# A nanobody against a Roseomonas KTSC domain-containing protein

A tryptophan stands out on the strands that form this binding site, in the company of small hydrophobic residues and charged side chains. The target is a KTSC domain-containing protein from Roseomonas, possibly just one domain of it.

Target sequence: MPQLNSSAIERIEHDPGSSLLAVWFRQESGRQRGPYLFQGVPRMLYEEFARSPSPGSFYNRRIKDRFRIAAWTDDPAGASLPGP

Starting nanobody: QVQLVESGGGLVQAGASLRLSCAASGSIDFSTIRLMGWYRQAPGKQRELVAAISSGNGKTNYADSVKGRFTISRDRAKNMVYLQMNSLKPEDTAVYYCNFMLIIDNRIRSSWGQGTQVTVSS

Backbone model:
């Protein structure tokens, strides 16, 4: 399946105590980006995400623009969220 | 390991102010800290985010219920995080927890304090 001008989801993790979801992306260059930390993500939603056969589609439908995000200085994520 | 100790809680009347402090100690590589924050838990309720600050760019996020009244800040030199709580209301009554979120070996790790009680009487 060809991938045009996109970032793929490399890994996700969830911290139950804070309800933070961490998402790492892989750029076309192979460089990892992230993690981007999404706040207030329920554990059940994380488990659905982790089981999804199509993580990029899940991210776009259920995560992107649905939860507040924290980012650190050297990531481009704060103003523009990546997508598959 | 990171150890977090909260202080500054207490019993106050509605309309008062409190300042919570969180001191971090132990062997800390500060480049691993990504997010610092305050959470609170009232009896019978789930723990909720109050305020968070990103270590890199200092961007803050607040729960809607505290916007304009609470301010999170940090002192990078002293490894301190603060929560200034103004115009306190009885619904702010809770145990307040400090949290640091770290990235170590490309994995998230969470450290929590023991909590400090804030009680606001009407």
């Amino acid at each position: 399946m060809p991938q045009l001008n996109s970032s793929a989801i490399e890994r996700i993790e969830h911290d139950p105590g804070s309800s933070l979801l961490a998402v790492w992306f892989r750029q076309e260059s192979g460089r990892q980006r992230g993690p981007y930390l999404f706040q207030g993500v329920p554990r059940m939603l994380y488990e659905e995400f982790a089981r999804s056969p199509s993580p990029g589609s899940f991210y776009n439908r259920r995560i992107k623009d649905r939860f507040r995000i924290a980012a650190w200085t050297d990531d481009p994520a704060g103003a523009s969220l990546p997508g598959p | 390991q990171v150890q977090l100790v909260e202080s500054g809680g207490g019993l106050v009347q509605a309309g008062a102010s409190l300042r919570l402090s969180c001191a971090a100690s132990g062997s800390i590589d500060f480049s691993t800290i990504r997010l610092m924050g305050w959470y609170r838990q009232a009896p019978g309720k789930q723990r909720e985010l109050v305020a968070a600050i990103s270590s890199g760019n200092g961007k803050t996020n607040y729960a809607d219920s505290v916007k304009g009244r609470f301010t999170i800040s940090r002192d990078r030199a002293k490894n301190m995080v603060y929560l200034q709580m103004n115009s306190l209301k009885p619904e702010d009554t809770a145990v307040y927890y400090c949290n640091f979120m770290l990235i170590i070996d490309n994995r998230i790790r969470s450290s929590w304090g023991q909590g400090t009680q804030v009680t606001v009487s009407s």

Numbering runs sequentially along each chain, without an antibody scheme. Every structure here, and every verdict on whether binding rises, falls or holds, is computed rather than measured.

In the starting model, the binder's CDR3 lies across target Arg11, Glu13, Asp15 and Trp24, while CDR2 meets the loop around target Ala71 and Thr73. Each step makes a substitution in the running best, initially the starting nanobody, and only a predicted improvement is carried forward.

## Step 1: Asn106 to Lys

In CDR3, binder Asn106 rests against target Trp24 and hydrogen-bonds to it, with a backbone hydrogen bond to target Arg11. Is lysine here likely to harm binding?

Yes, likely so. Lysine keeps the backbone bond and leans on Arg11, but leaves Trp24. That loss probably outweighs the contacts gained elsewhere, with target Gln39 and Ile69.

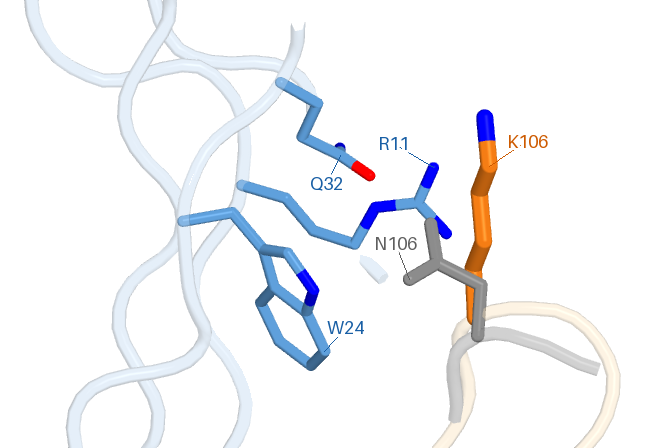
Asn106 to Lys, with the old side chain gray, the new one orange, and target Arg11, Trp24 and Gln32 blue. Dashes in these pictures mark polar contacts in a single prediction; the description keeps to bonds found in a majority of the models.

## Step 2: Asp105 to Ala

Binder Asp105, in CDR3, has no lasting contact with the target. Would an alanine variant bind more tightly or more loosely than the running best?

Neither; it is predicted to bind about as well. Alanine also stays clear of the target, suggesting that this charge matters little. Binder Leu49 gains contact with target Gln39, without evident benefit.

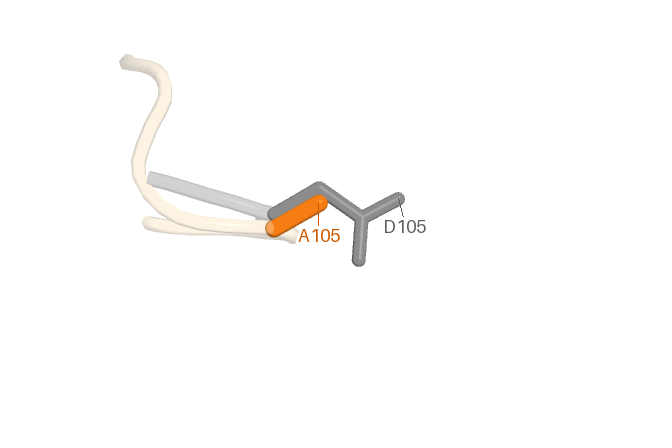
Asp105 to Ala, with no target residue near enough to draw.

## Step 3: Gly56 to Ala

Binder Gly56, in CDR2, only grazes target Thr73. Is alanine a gain or a loss for binding?

Seemingly neither; the prediction is a wash. The added methyl group finds no regular partner on the target.

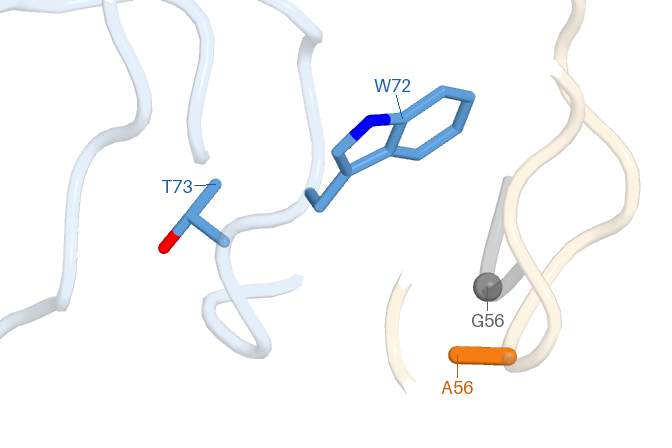
Gly56 to Ala beside target Trp72 and Thr73.

## Step 4: Gly56 to Arg

Arginine now replaces the same binder glycine at the edge of target Thr73. Is the result a worse binder than the running best?

No, it is expected to bind about the same. Arginine forms a salt bridge with target Asp74, which perhaps only repays the cost of restraining and partly desolvating a long side chain.

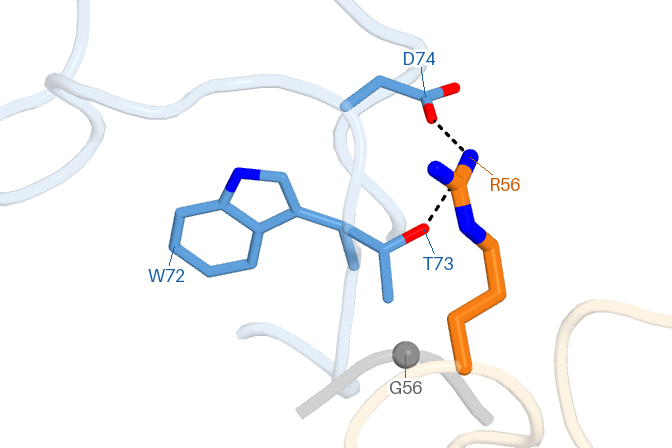
Gly56 to Arg with target Trp72, Thr73 and Asp74.

## Step 5: Asn57 to Tyr

Binder Asn57, in CDR2, lies against target Thr73 and makes a backbone hydrogen bond to it. Does tyrosine improve binding?

No, the computed effect is roughly neutral. Tyrosine holds no consistent contact, so the link to Thr73 appears dispensable.

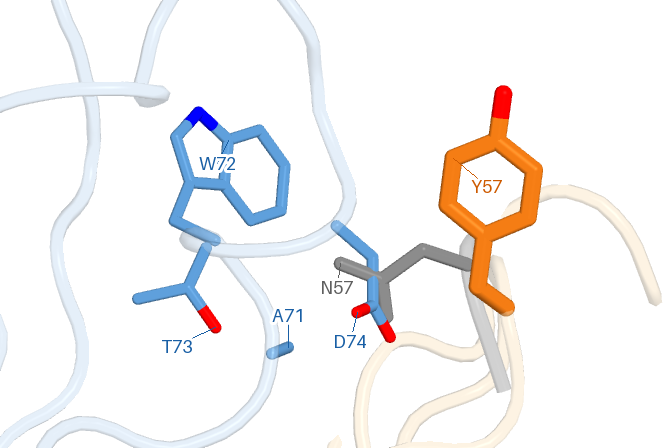
Asn57 to Tyr near target Ala71, Trp72, Thr73 and Asp74.

## Step 6: Asn61 to Pro

Binder Asn61, in CDR2, hydrogen-bonds to target Gln39. Would the nanobody bind better or worse with proline here?

Worse, by prediction. Proline merely brushes Gln39, and neighbouring binder Tyr62 loses its backbone hydrogen bond to target Arg68. The ring has no polar group to offer and may also distort the local backbone.

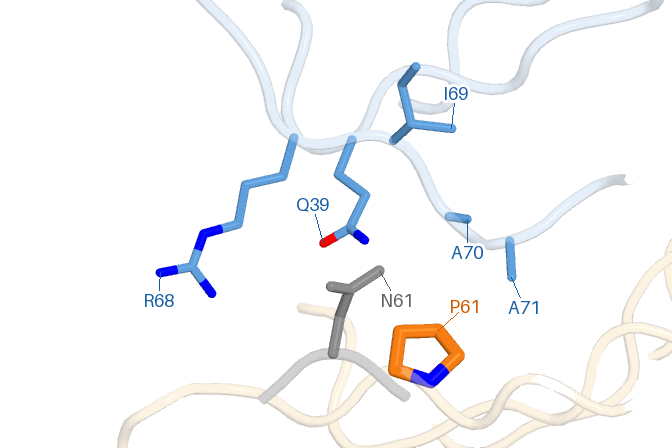
Asn61 to Pro with target Gln39, Arg68 and Ile69.

## Step 7: Asn57 to Asp

Aspartate puts a negative charge where binder Asn57 meets target Thr73. Is this substitution likely to be harmful?

No, likely neutral. Aspartate leaves Thr73 and just skims target Ala71. The bond from binder Tyr62 to target Arg68 disappears here too, so its loss alone probably does not explain the proline result.

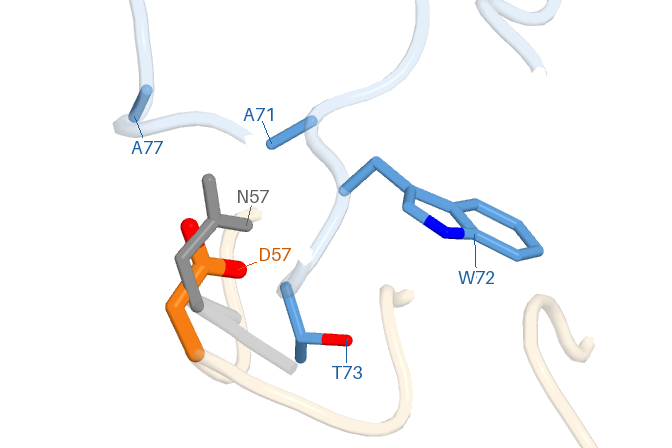
Asn57 to Asp near target Ala71, Trp72, Thr73 and Ala77.

## Step 8: Ile108 to Arg

Binder Ile108, in CDR3, nestles among target Glu13, His14, Asp15, Ala22 and Trp24, with a backbone hydrogen bond to Glu13. Would arginine make binding tighter or looser?

Far looser, the prediction says. The variant cannot be placed reliably on the target, so its contacts are unknown. Despite the acidic residues nearby, a long, charged side chain may fit poorly into this closely packed spot.

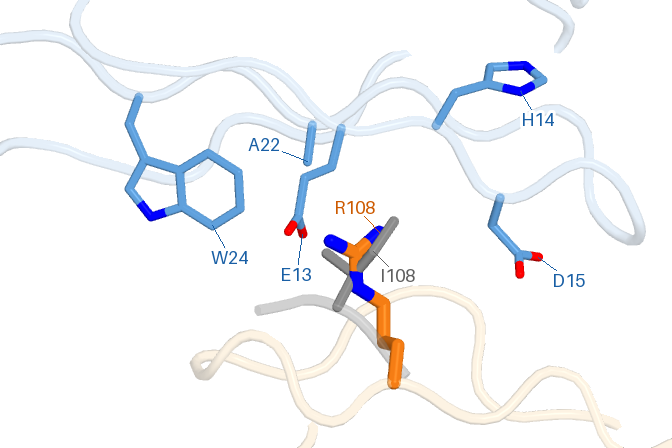
The Ile108 to Arg variant laid onto the earlier design's pose, with target Glu13, His14, Asp15, Ala22 and Trp24.

## Step 9: Asn57 to Lys

Lysine brings a positive charge to the place where binder Asn57 touches target Thr73. Is that a gain or a loss?

Seemingly neither, as modelled. Lysine settles on no target residue. With aromatic, acidic and basic replacements all tolerated, this position appears to contribute little.

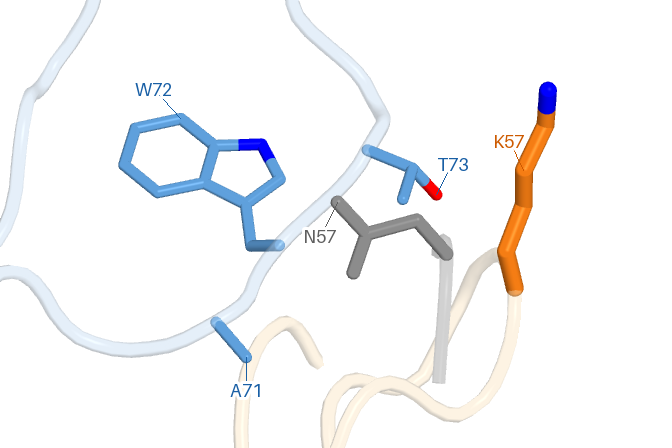
Asn57 to Lys beside target Ala71, Trp72 and Thr73.

## Step 10: Lys59 to Thr

Binder Lys59, in CDR2, has no persistent partner on the target. Does threonine leave a worse binder than the running best?

No, predicted binding is about the same. Threonine is equally unengaged, which probably explains why removing length and charge makes little difference.

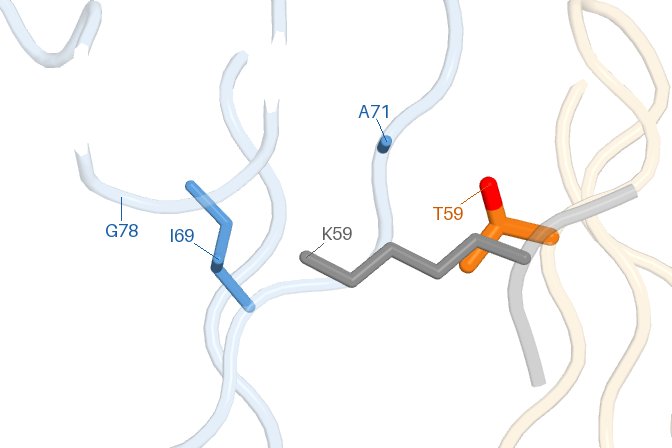
Lys59 to Thr with target Ile69, Ala71 and Gly78.

## Step 11: Met101 to Tyr

Binder Met101, in CDR3, sits against target Asp15 and Leu20. Does tyrosine improve binding?

No, it makes predicted binding far worse. Tyrosine keeps those contacts and adds hydrogen bonds to target Asp15 and Ser18, but binder Ile108 loses touch with target His14 and Asp15. The bulky ring may wedge CDR3 away from the strand, costing more than the new bonds return.

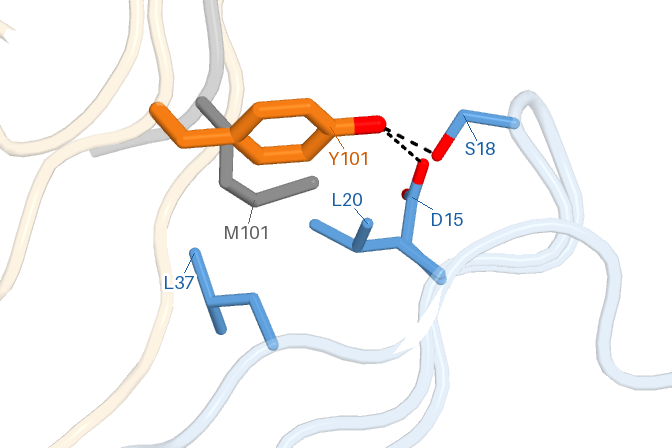
Met101 to Tyr among target Asp15, Ser18, Leu20 and Leu37.

## Step 12: Ile108 to Trp

Binder Ile108 fills the space bounded by target Glu13 to Asp15, Ala22 and Trp24. Would binding be better or worse with tryptophan?

Worse, according to the model. The ring reaches target Leu20 and Leu37 but gives up His14 and the backbone bond to Glu13, and binder Arg107 loses its salt bridge to Glu13. Extra bulk seems to displace the loop.

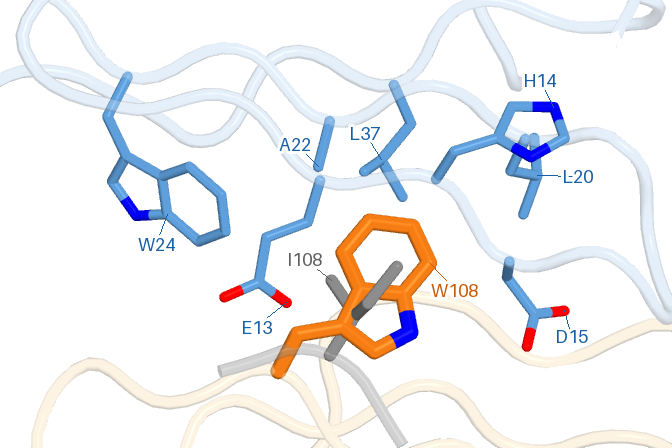
Ile108 to Trp with target Glu13, His14, Leu20, Trp24 and Leu37.

## Step 13: Ile108 to Pro

Besides its side-chain packing, binder Ile108 holds target Glu13 through a backbone hydrogen bond. Is proline likely to harm binding?

Yes, it is predicted to be very harmful. Proline touches only Glu13, without the bond, and binder Asn106 loses its hydrogen bond to target Trp24. New contacts with target Arg11, Gln39 and Ile69 do not compensate. Proline's short reach and missing backbone NH are plausible causes.

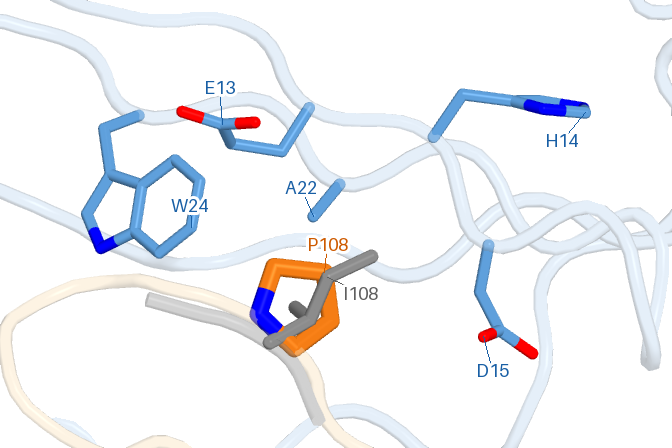
Ile108 to Pro with target Glu13, His14, Asp15, Ala22 and Trp24.

## Step 14: Asn106 to Ile

Binder Asn106 both touches and hydrogen-bonds to target Trp24. Would an isoleucine variant bind more tightly or more loosely?

More loosely, as computed. Like lysine, isoleucine keeps the backbone bond to target Arg11 and lies against it, abandoning Trp24. Binder Ile108 also loses its bond to target Glu13, though binder Leu49 and Asn61 gain contacts. Both replacements suggest that a small amide suits Trp24.

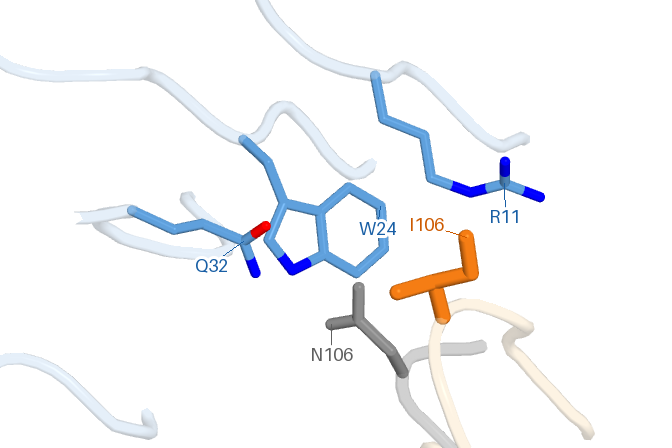
Asn106 to Ile beside target Arg11, Trp24 and Gln32.

## Step 15: Ile108 to Met

The running best is still the starting nanobody, whose Ile108 contacts target Glu13 to Asp15, Ala22 and Trp24. Is methionine here a gain or a loss?

A predicted gain, and this variant becomes the running best. Methionine retains the backbone bond to Glu13 and all the packing except that with Trp24. The contacts alone do not explain the improvement; a flexible, unbranched hydrophobic chain may simply fit with less strain.

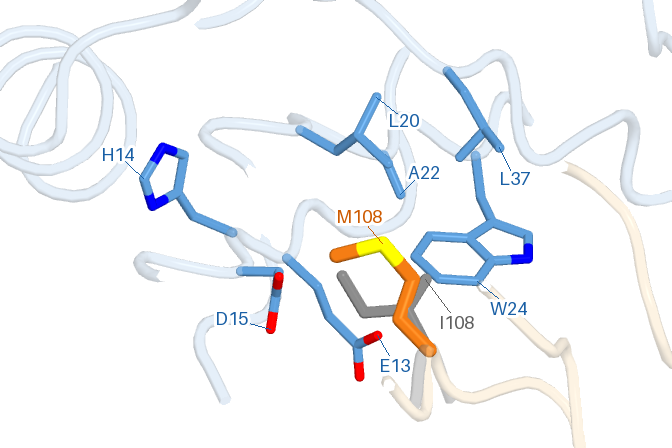
Ile108 to Met among target Glu13, His14, Asp15, Ala22 and Trp24.

## Step 16: Met101 to Ile

In the binder now carrying Met108, Met101 touches target Asp15 and Leu20. Is it a worse binder with isoleucine at 101?

No, it is predicted to bind better, and the substitution is kept. Isoleucine contacts only Leu20, while binder Ser110 gains a hydrogen bond to Asp15 and binder Tyr39 gains one to the backbone of target Ser18. A more compact side chain plausibly lets these neighbours approach the target.

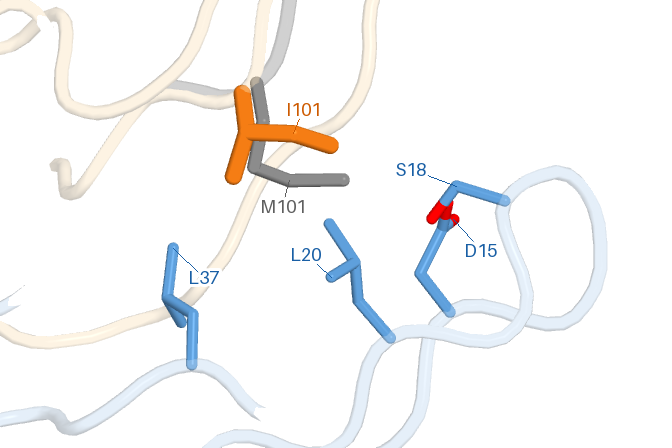
Met101 to Ile among target Asp15, Ser18, Leu20 and Leu37.

## What does this target want from a binder?

The best design overall combines Ile108 to Met with Met101 to Ile. It is predicted to bind far better than the start, with a confidently modelled interface.

Final nanobody: QVQLVESGGGLVQAGASLRLSCAASGSIDFSTIRLMGWYRQAPGKQRELVAAISSGNGKTNYADSVKGRFTISRDRAKNMVYLQMNSLKPEDTAVYYCNFILIIDNRMRSSWGQGTQVTVSS

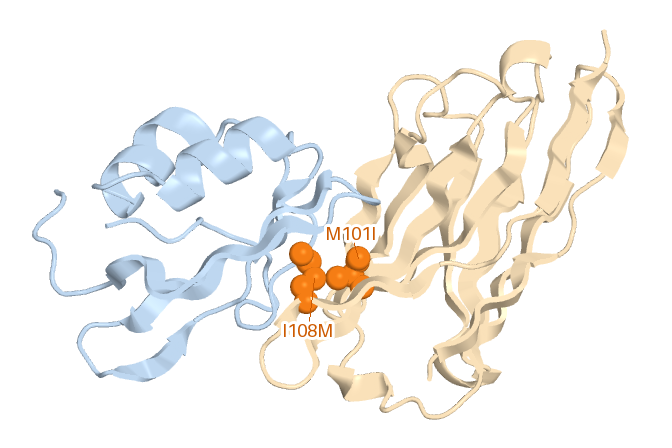
The whole final complex, with the target pale blue, the binder pale orange, and the side chains of binder Ile101 and Met108 as orange spheres.

The predictions favor a CDR3 fitted closely to the target's strands. In the binder, that means a compact hydrophobic residue at 101 against target Leu20, asparagine at 106 bonded to target Trp24, and a flexible hydrophobic residue at 108 that preserves the backbone bond to target Glu13. Around them, binder Arg107 pairs with target Glu13, binder Ser110 with target Asp15, and binder Tyr39 with target Ser18, though these positions are untested by substitution.

The predictions disfavor tyrosine at binder position 101, lysine or isoleucine at 106, arginine, tryptophan or proline at 108, and proline at 61. Binder positions 56, 57, 59 and 105 tolerate the substitutions tried. Overall, side chains that leave their neighbours well seated are favored over those that add contacts at a neighbour's expense.